Side-chain replacements in a nanobody against a HAF repeat

The target was an extracellular repeat of the HAF family from Kibdelosporangium aridum.

Target sequence: MITGTVQQGSVSYAVRWERNGSITKLDALPGGQSAEGTEINDTGMIVGWSLDAGGESRPVRWAADGSVTDLGVLRGHVWGYAEAVSNNGMAVGRSIGTNVRGVRWSR

Starting nanobody, numbered sequentially along the chain: QVQLVESGGGSVQAGGSLRLSCAASGNASRIKLMGWFRQGPGKEREGVASIILGDGSTYYTDSVKGRFTISQDNAKNTIYLQMNSLKPEDTAMYFCAGHFVPFKGAIYPPLFAYWGRGTQVTVSS

In silico complex, binder last:
Amino acid sequence: MITGTVQQGSVSYAVRWERNGSITKLDALPGGQSAEGTEINDTGMIVGWSLDAGGESRPVRWAADGSVTDLGVLRGHVWGYAEAVSNNGMAVGRSIGTNVRGVRWSR
Amino acid sequence: QVQLVESGGGSVQAGGSLRLSCAASGNASRIKLMGWFRQGPGKEREGVASIILGDGSTYYTDSVKGRFTISQDNAKNTIYLQMNSLKPEDTAMYFCAGHFVPFKGAIYPPLFAYWGRGTQVTVSS
């Protein structure tokens, strides 16, 4: 399984290419216009970013069933994105506001 | 494996104009945010302008508003900085930078992931 992005004009969608060759579209956060899957693990969990309804980038995780979770950012921060995910479901990425911090998210 | 290459720098007298270009190559299709930065003599690198390549929205630092225009061409992987009414304080090394996440309004240097080598702009009085 691999993850990636499909672009159509100004909008992008996160996708998962399944082992059987089918494509699964991964929903952005509610009201979000665009999203991107950055890394996938062996269980089909994907991490990356999604815009929220306000157009701000949020760190997100997609479960194997495609459901999206906003991973959150540090208190006082505005933006984030996930960079990597382990096979046990731990994610790492960035939280951004007045500074840029490396963060991790537990399963 | 993204390369950013600036061009168009040079010397000009105050009141003049220059147009900078930045071409992105390599795995550049993932870039969603690009911007221009500058570092003057004895100063820290500062943000000048940024653009979201998807929707074309732009942001400018106050000192260049009304004088500088950031834009992109049809390729989406090239941006420009049109600099009009140049002043001696605009003298700096100008850098192109990029990121794969579309942070609106971002001109904070530590946020950007990819950097060019810079092009010199010198404005004489």
């Amino acid at each position: 399984m691999i993850t990636g992005t499909v672009q159509q004009g100004s909008v992008s969608y996160a996708v998962r290419w399944e082992r059987n060759g089918s494509i699964t579209k991964l929903d952005a956060l509610p009201g979000g216009q665009s999203a991107e899957g950055t890394e996938i693990n062996d269980t089909g969990m994907i991490v990356g970013w999604s815009l929220d309804a306000g157009g701000e980038s949020r760190p997100v995780r997609w479960a194997a069933d495609g459901s999206v979770t906003d991973l959150g950012v540090l208190r006082g921060h505005v933006w984030g994105y996930a960079e990597a995910v382990s096979n046990n479901g731990m994610a790492v990425g960035r939280s951004i506001g007045t500074n840029v911090r490396g963060v991790r998210w537990s399963r | 494996q993204v390369q950013l290459v600036e061009s168009g720098g040079g010397s000009v007298q105050a009141g003049g104009s220059l147009r900078l270009s930045c071409a992105a190559s390599g795995n550049a299709s993932r870039i969603k945010l690009m911007g221009w930065f500058r570092q003057g003599p004895g100063k820290e690198r500062e943000g000048v302008a940024s653009i979201i390549l998807g929707d074309g929205s732009t942001y400018y630092t106050d000192s260049v508003k009304g004088r500088f225009t950031i834009s992109q061409d049809n390729a989406k992987n090239t941006i420009y900085l049109q600099m009009n009414s140049l002043k001696p304080e605009d003298t700096a090394m100008y850098f192109c930078a990029g990121h794969f996440v579309p942070f609106k309004g971002a001109i904070y240097p530590p946020l950007f992931a990819y950097w060019g080598r810079g092009t010199q702009v010198t404005v004489s009085s």

All structures and binding outcomes described here were computed, and none was measured.

The first round introduced K32R in the nanobody's CDR1 and G54S in CDR2. Against the starting design, the variant was predicted to bind more tightly. K32 had only grazed target Q7 and E36, whereas R32 formed a salt bridge with E36. Position 54 stayed in light contact with target S10. Arginine's broad, charged tip pairs well with a carboxylate and plausibly supplied the gain. The variant became the incumbent, the design on which further replacements were made.

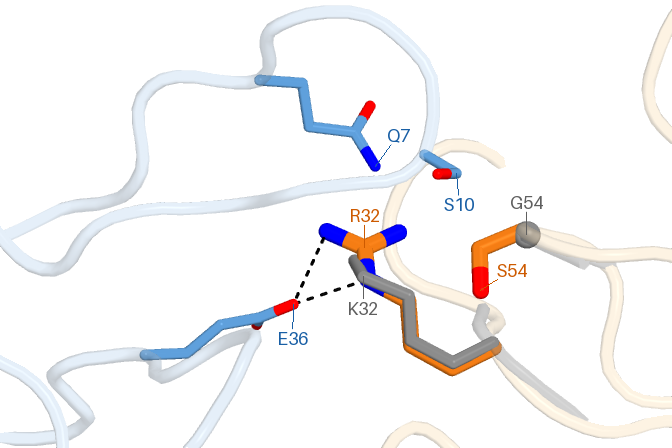
K32R and G54S near target Q7, S10 and E36, with old side chains gray, new ones orange and target residues blue. The close-ups each come from a single predicted structure, whose polar contacts are dashed; some don't hold up in repeat predictions, and the text doesn't count them.

With V101F and F103V in CDR3, recognition was predicted to deteriorate sharply. V101 had rested against target W49 and Y81, and F103 against target S57, W79, Y81 and I96. The variant could not be placed reliably and was discarded. The swap preserved overall composition, so the position of the bulk appeared to matter.

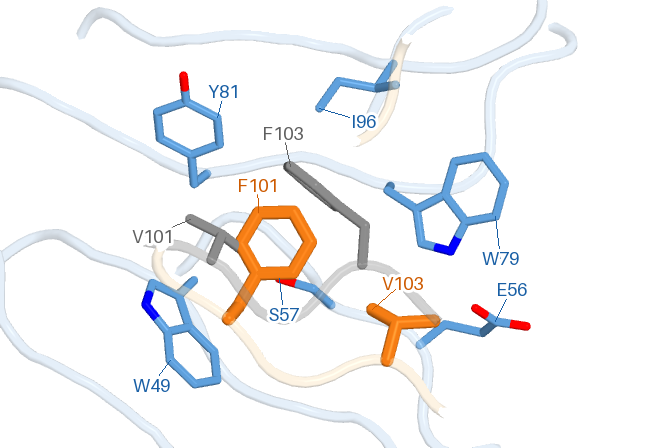
V101F and F103V near target W49, S57, W79, Y81 and I96.

For R32D and F103L, the short prediction was much worse binding. No dependable complex emerged. Aspartate would bring a negative charge toward target E36, and leucine lacks the flat ring that had lain against target W79 and Y81. Either could have been responsible, and neither was kept.

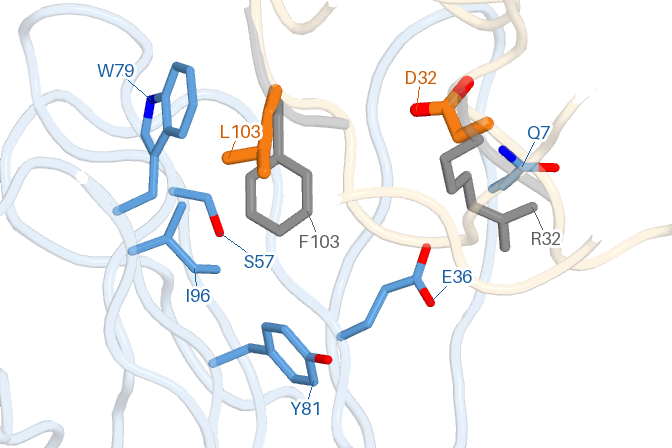
R32D and F103L laid onto the incumbent's pose, near target E36, W79 and Y81.

Set against the incumbent, the CDR3 variant carrying L111I and A113Y was predicted to bind more tightly. I111 met target W79 and I96, as leucine had, while Y113 reached the edge of target Y81, which alanine had not. A better hydrophobic fit or the added ring may have helped. Both replacements were carried forward.

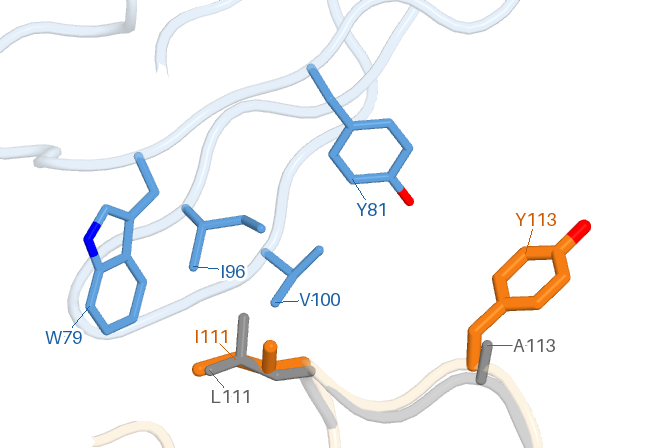
L111I and A113Y near target W79, Y81 and I96.

When R32M and the CDR3 replacement Y108H were made, predicted recognition deteriorated. M32 leaned on target W49 but gave up the salt bridge to E36, which nanobody R30 took over. H108 lost tyrosine's hydrogen bond to the backbone of target T98. Elsewhere, S54 lost its packing against target S10, and I111 against target W79. The new contacts apparently did not cover these losses, and the incumbent stood.

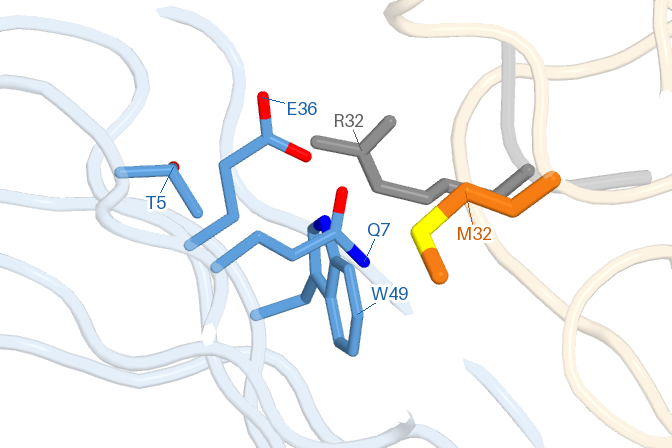
R32M near target Q7, E36 and W49.

The forecast for V101H and F103Y was far worse binding. The variant had no trustworthy placement and was dropped. Both replacements put polar groups where hydrocarbon side chains had met target W49, W79 and Y81. Burying such groups without hydrogen-bond partners is costly, which offered one possible explanation.

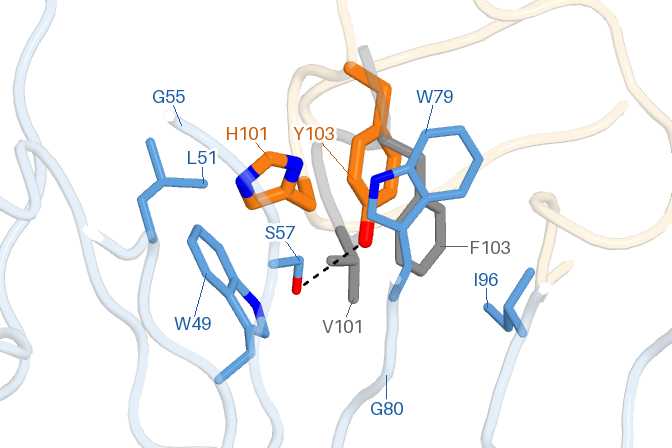
V101H and F103Y near target W49, S57, W79 and I96.

Compared with the incumbent, the P102I and Y108H variant was predicted to bind more tightly. P102, in CDR3, had touched only target W49. I102 added packing against target L51 and a backbone hydrogen bond to target S57. Unlike proline, isoleucine has a backbone NH to donate. H108 again lost the bond to target T98 and made no lasting contact, so the gain probably came from position 102. This variant became the incumbent.

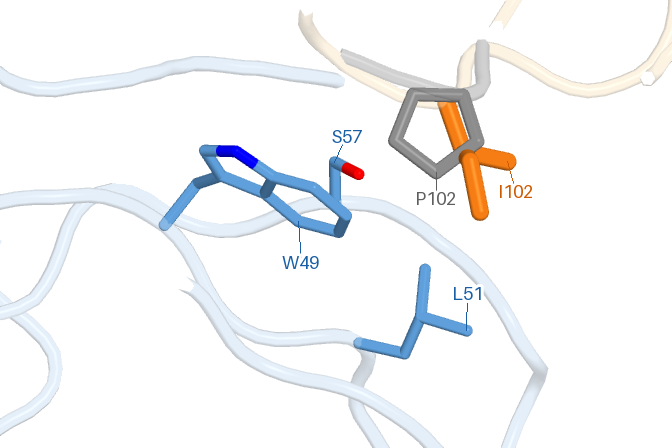
P102I near target W49, L51 and S57.

With F100Y and K104Y in CDR3, recognition was expected to improve. Y100 kept phenylalanine's contact with target Y81. K104 had hydrogen-bonded to the backbone of target G54 and lain against target G55, whereas Y104 settled against target L51. Covering that leucine with a ring may have been worth more than an exposed hydrogen bond, although the two replacements were not separated. Both were retained.

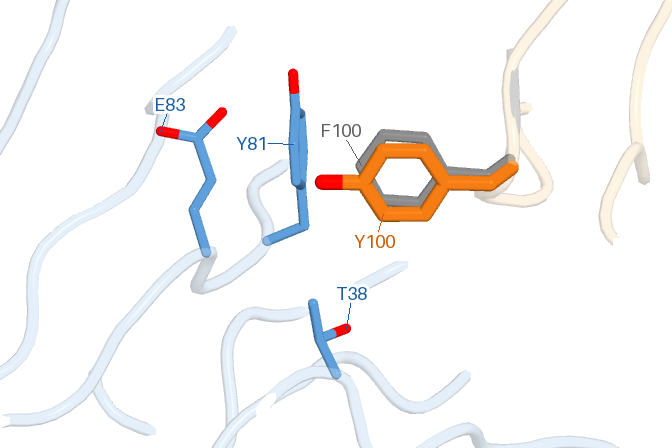
F100Y near target T38, Y81 and E83.

For Y100V and F103W, the prediction was much worse binding. No reliable complex was obtained, and the pair was rejected. Valine removed a ring from beside target Y81, while tryptophan may have been too large for the space among target S57, W79, Y81 and I96.

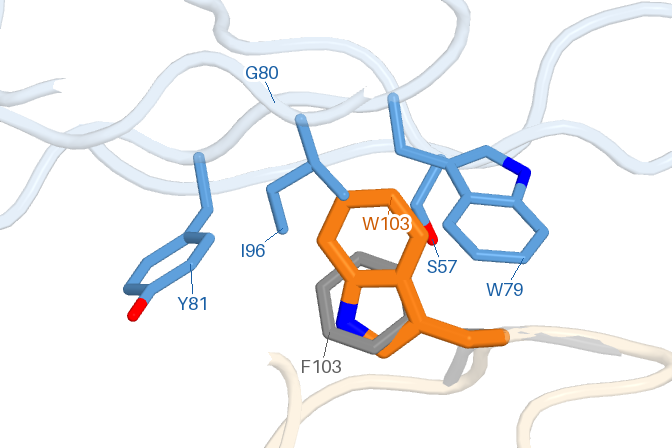
F103W laid onto the incumbent's pose, near target S57, W79, Y81 and I96.

Relative to the incumbent, the I102P and A106G variant was predicted to bind far more weakly. Its position on the target was uncertain. Proline would forfeit the backbone bond to target S57, and glycine removed the CDR3 methyl group that had touched target W79. Earlier designs had accommodated P102, so the lost methyl or a more flexible loop may have contributed. Neither replacement was kept.

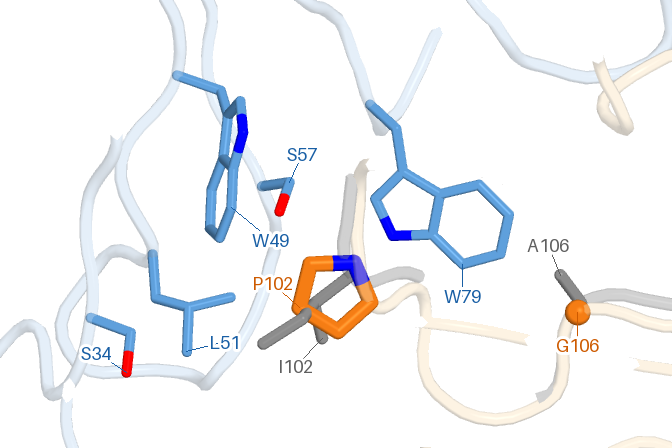
I102P and A106G laid onto the incumbent's pose, near target W49, L51, S57 and W79.

Once V101S and I111V were made, predicted recognition fell steeply. The model could not settle on a complex, and the incumbent remained. Serine put a small polar group where valine had met target W49 and Y81, and V111 offered one carbon fewer to target W79 and I96. Both changes probably thinned the hydrophobic contact.

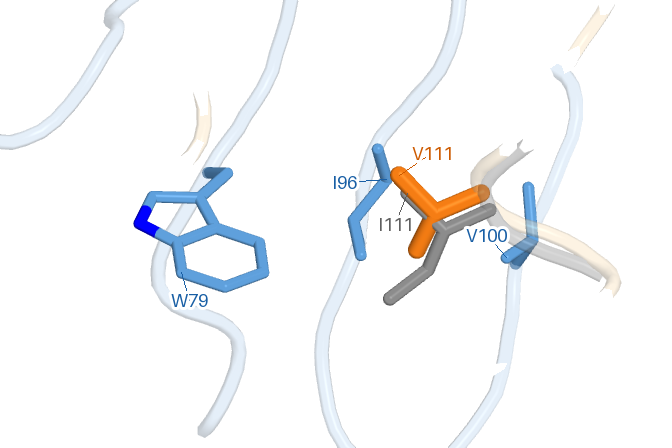
I111V laid onto the incumbent's pose, near target W79, I96 and V100.

In brief, I102S with Y113I was predicted to bind much worse. The nanobody shifted on the target. S102 only brushed target E36 and W49, losing both the L51 contact and the backbone bond to S57. I113 lost tyrosine's light contacts with target Y81 and E83. Serine also has a backbone NH, so the bond seemed to need a hydrophobic side chain holding the loop in place. The pair was discarded.

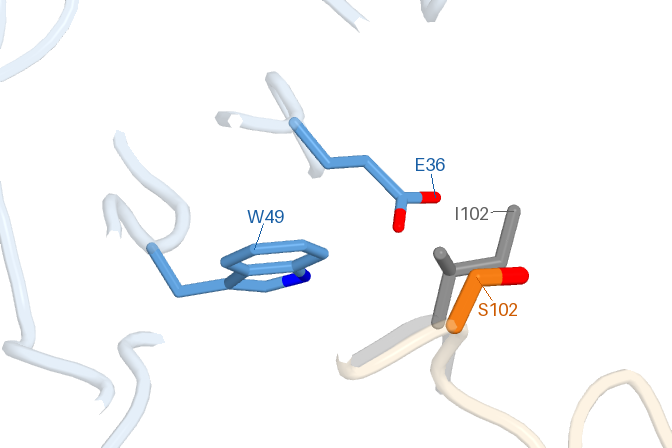
I102S near target E36 and W49, with the incumbent laid onto the variant's pose.

Beside the incumbent, the R32Y and F103Y variant was predicted to bind far more weakly. It could not be positioned with confidence and was set aside. Y32 had no positive charge for target E36, and Y103 added a hydroxyl at a largely hydrophobic site. Both variants containing F103Y had fared badly, but each carried a second plausible cause.

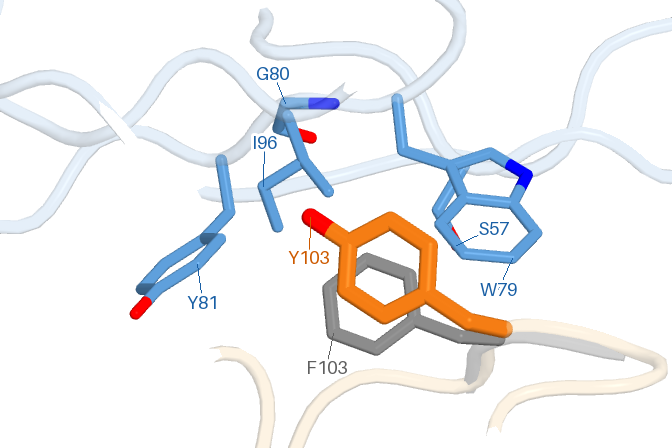
F103Y laid onto the incumbent's pose, near target S57, W79, Y81 and I96.

With I102W and G105K in CDR3, recognition was expected to deteriorate greatly. W102 preserved the contacts with target W49 and L51 and the backbone bond to S57, and also reached target S34. K105 lost glycine's slight contact with target W79. These contacts did not explain so large a decline, though the indole may have been crowded or the loop may have needed glycine's flexibility. The incumbent was retained.

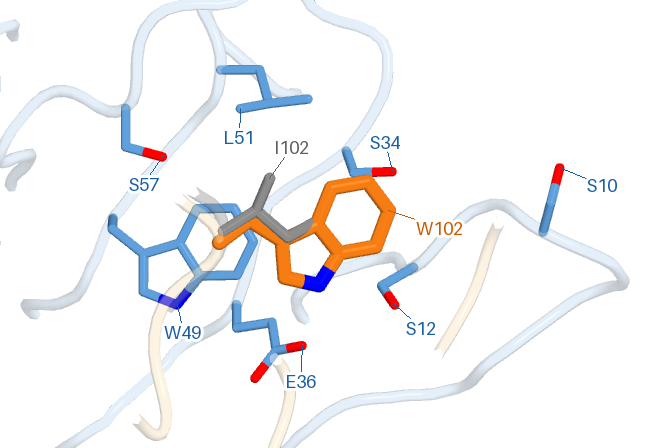
I102W near target S34, W49, L51 and S57.

The computed verdict on R30W and R32W in CDR1 was much worse binding. The variant had no dependable placement and was dropped. R30 made no persistent contact in the incumbent, so losing the bridge from R32 to target E36 was the more obvious suspect. The bulk of two indoles could also have interfered.

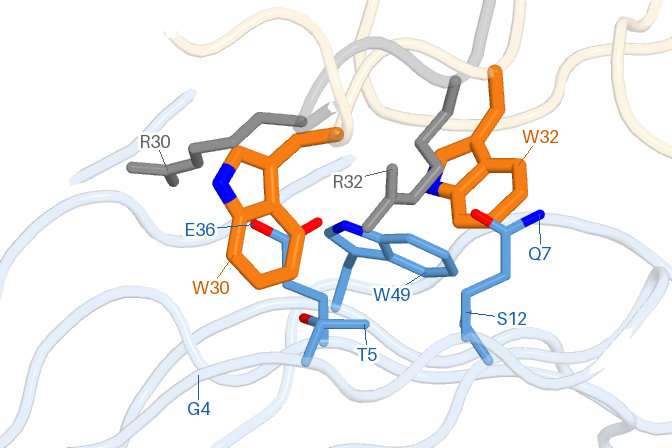
R30W and R32W near target Q7, E36 and W49.

Against the incumbent, the Y104L and I111P variant was predicted to bind far more weakly. No convincing complex formed. Leucine replaced the ring beside target L51, while proline shortened the side chain facing target W79 and I96 and may have distorted CDR3. Both were rejected.

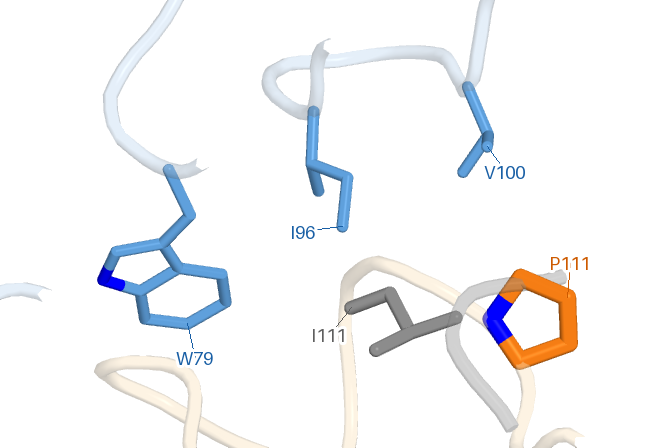
I111P laid onto the incumbent's pose, near target W79, I96 and V100.

When Y100F and V101I were made, predicted recognition deteriorated severely. Yet F100 still met target Y81, and I101 still met target W49 and Y81, so the contacts gave no explanation. F100 had served in earlier incumbents, which hinted that the extra carbon at 101 fitted poorly, though the lost hydroxyl could also have mattered. The pair was not adopted.

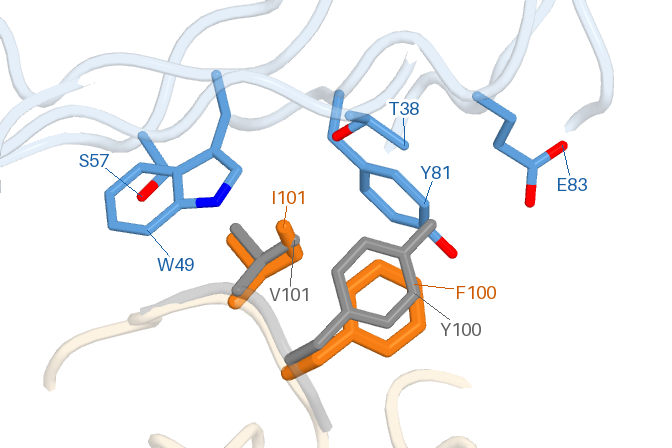
Y100F and V101I near target W49, Y81 and E83.

For Y100R and P110A in CDR3, the outlook was far worse predicted binding. The variant could not be placed reliably and was discarded. Arginine exchanged the ring against target Y81 for a flexible, charged chain. P110 had only skimmed target V100, so any cost of replacing it may have arisen from a loss of loop rigidity.

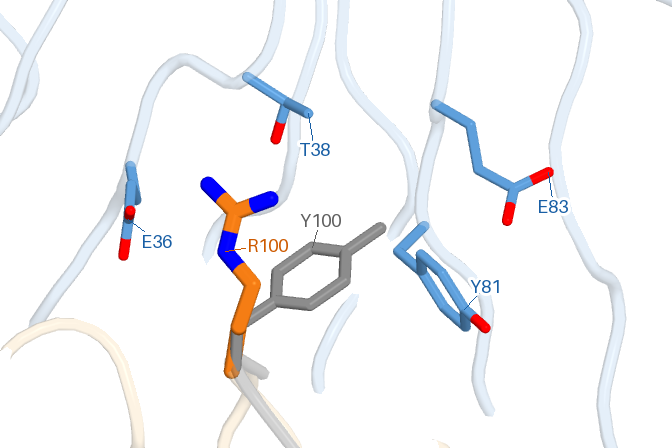
Y100R laid onto the incumbent's pose, near target E36, Y81 and E83.

The best design overall was the incumbent from the eighth round, carrying K32R, G54S, F100Y, P102I, K104Y, Y108H, L111I and A113Y. It was predicted to bind far better than the starting nanobody, through a confidently modelled interface.

Final sequence: QVQLVESGGGSVQAGGSLRLSCAASGNASRIRLMGWFRQGPGKEREGVASIILSDGSTYYTDSVKGRFTISQDNAKNTIYLQMNSLKPEDTAMYFCAGHYVIFYGAIHPPIFYYWGRGTQVTVSS

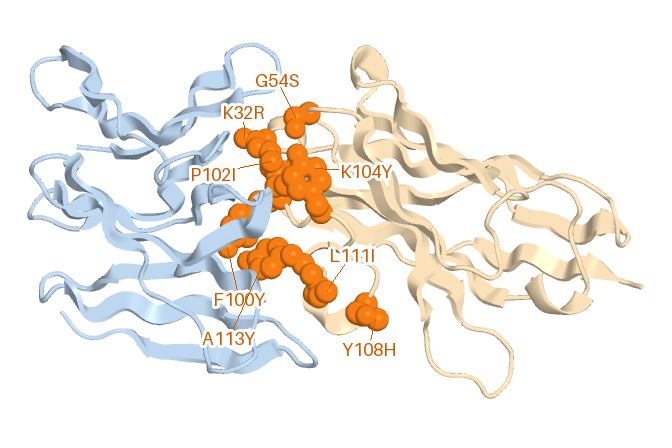
The whole final complex, with the target pale blue, the nanobody pale orange and side chains that differ from the start as orange spheres.

The predictions favored a binder that covered the target's exposed strand residues W49, L51, W79, Y81 and I96 with closely fitted hydrophobic side chains, supplied by CDR3. At its center were a compact valine at 101 and phenylalanine at 103, flanked by a ring at 100 and by H99, which hydrogen-bonded to target Y81 throughout from the same position. Isoleucine at 102 combined packing with a backbone bond to target S57. Tyrosine at 104 covered target L51, and A106 and I111 lay against target W79. Outside CDR3, the predictions favored arginine at 32 to pair with target E36, accompanied by serine at 54 beside target S10.

They disfavored variants that removed the positive charge at 32, changed the size or polarity of 101 or 103, lost the ring at 100, put serine, proline or tryptophan in place of I102, or shortened I111. Because every round changed two residues, these preferences remained inferences from pairs of replacements.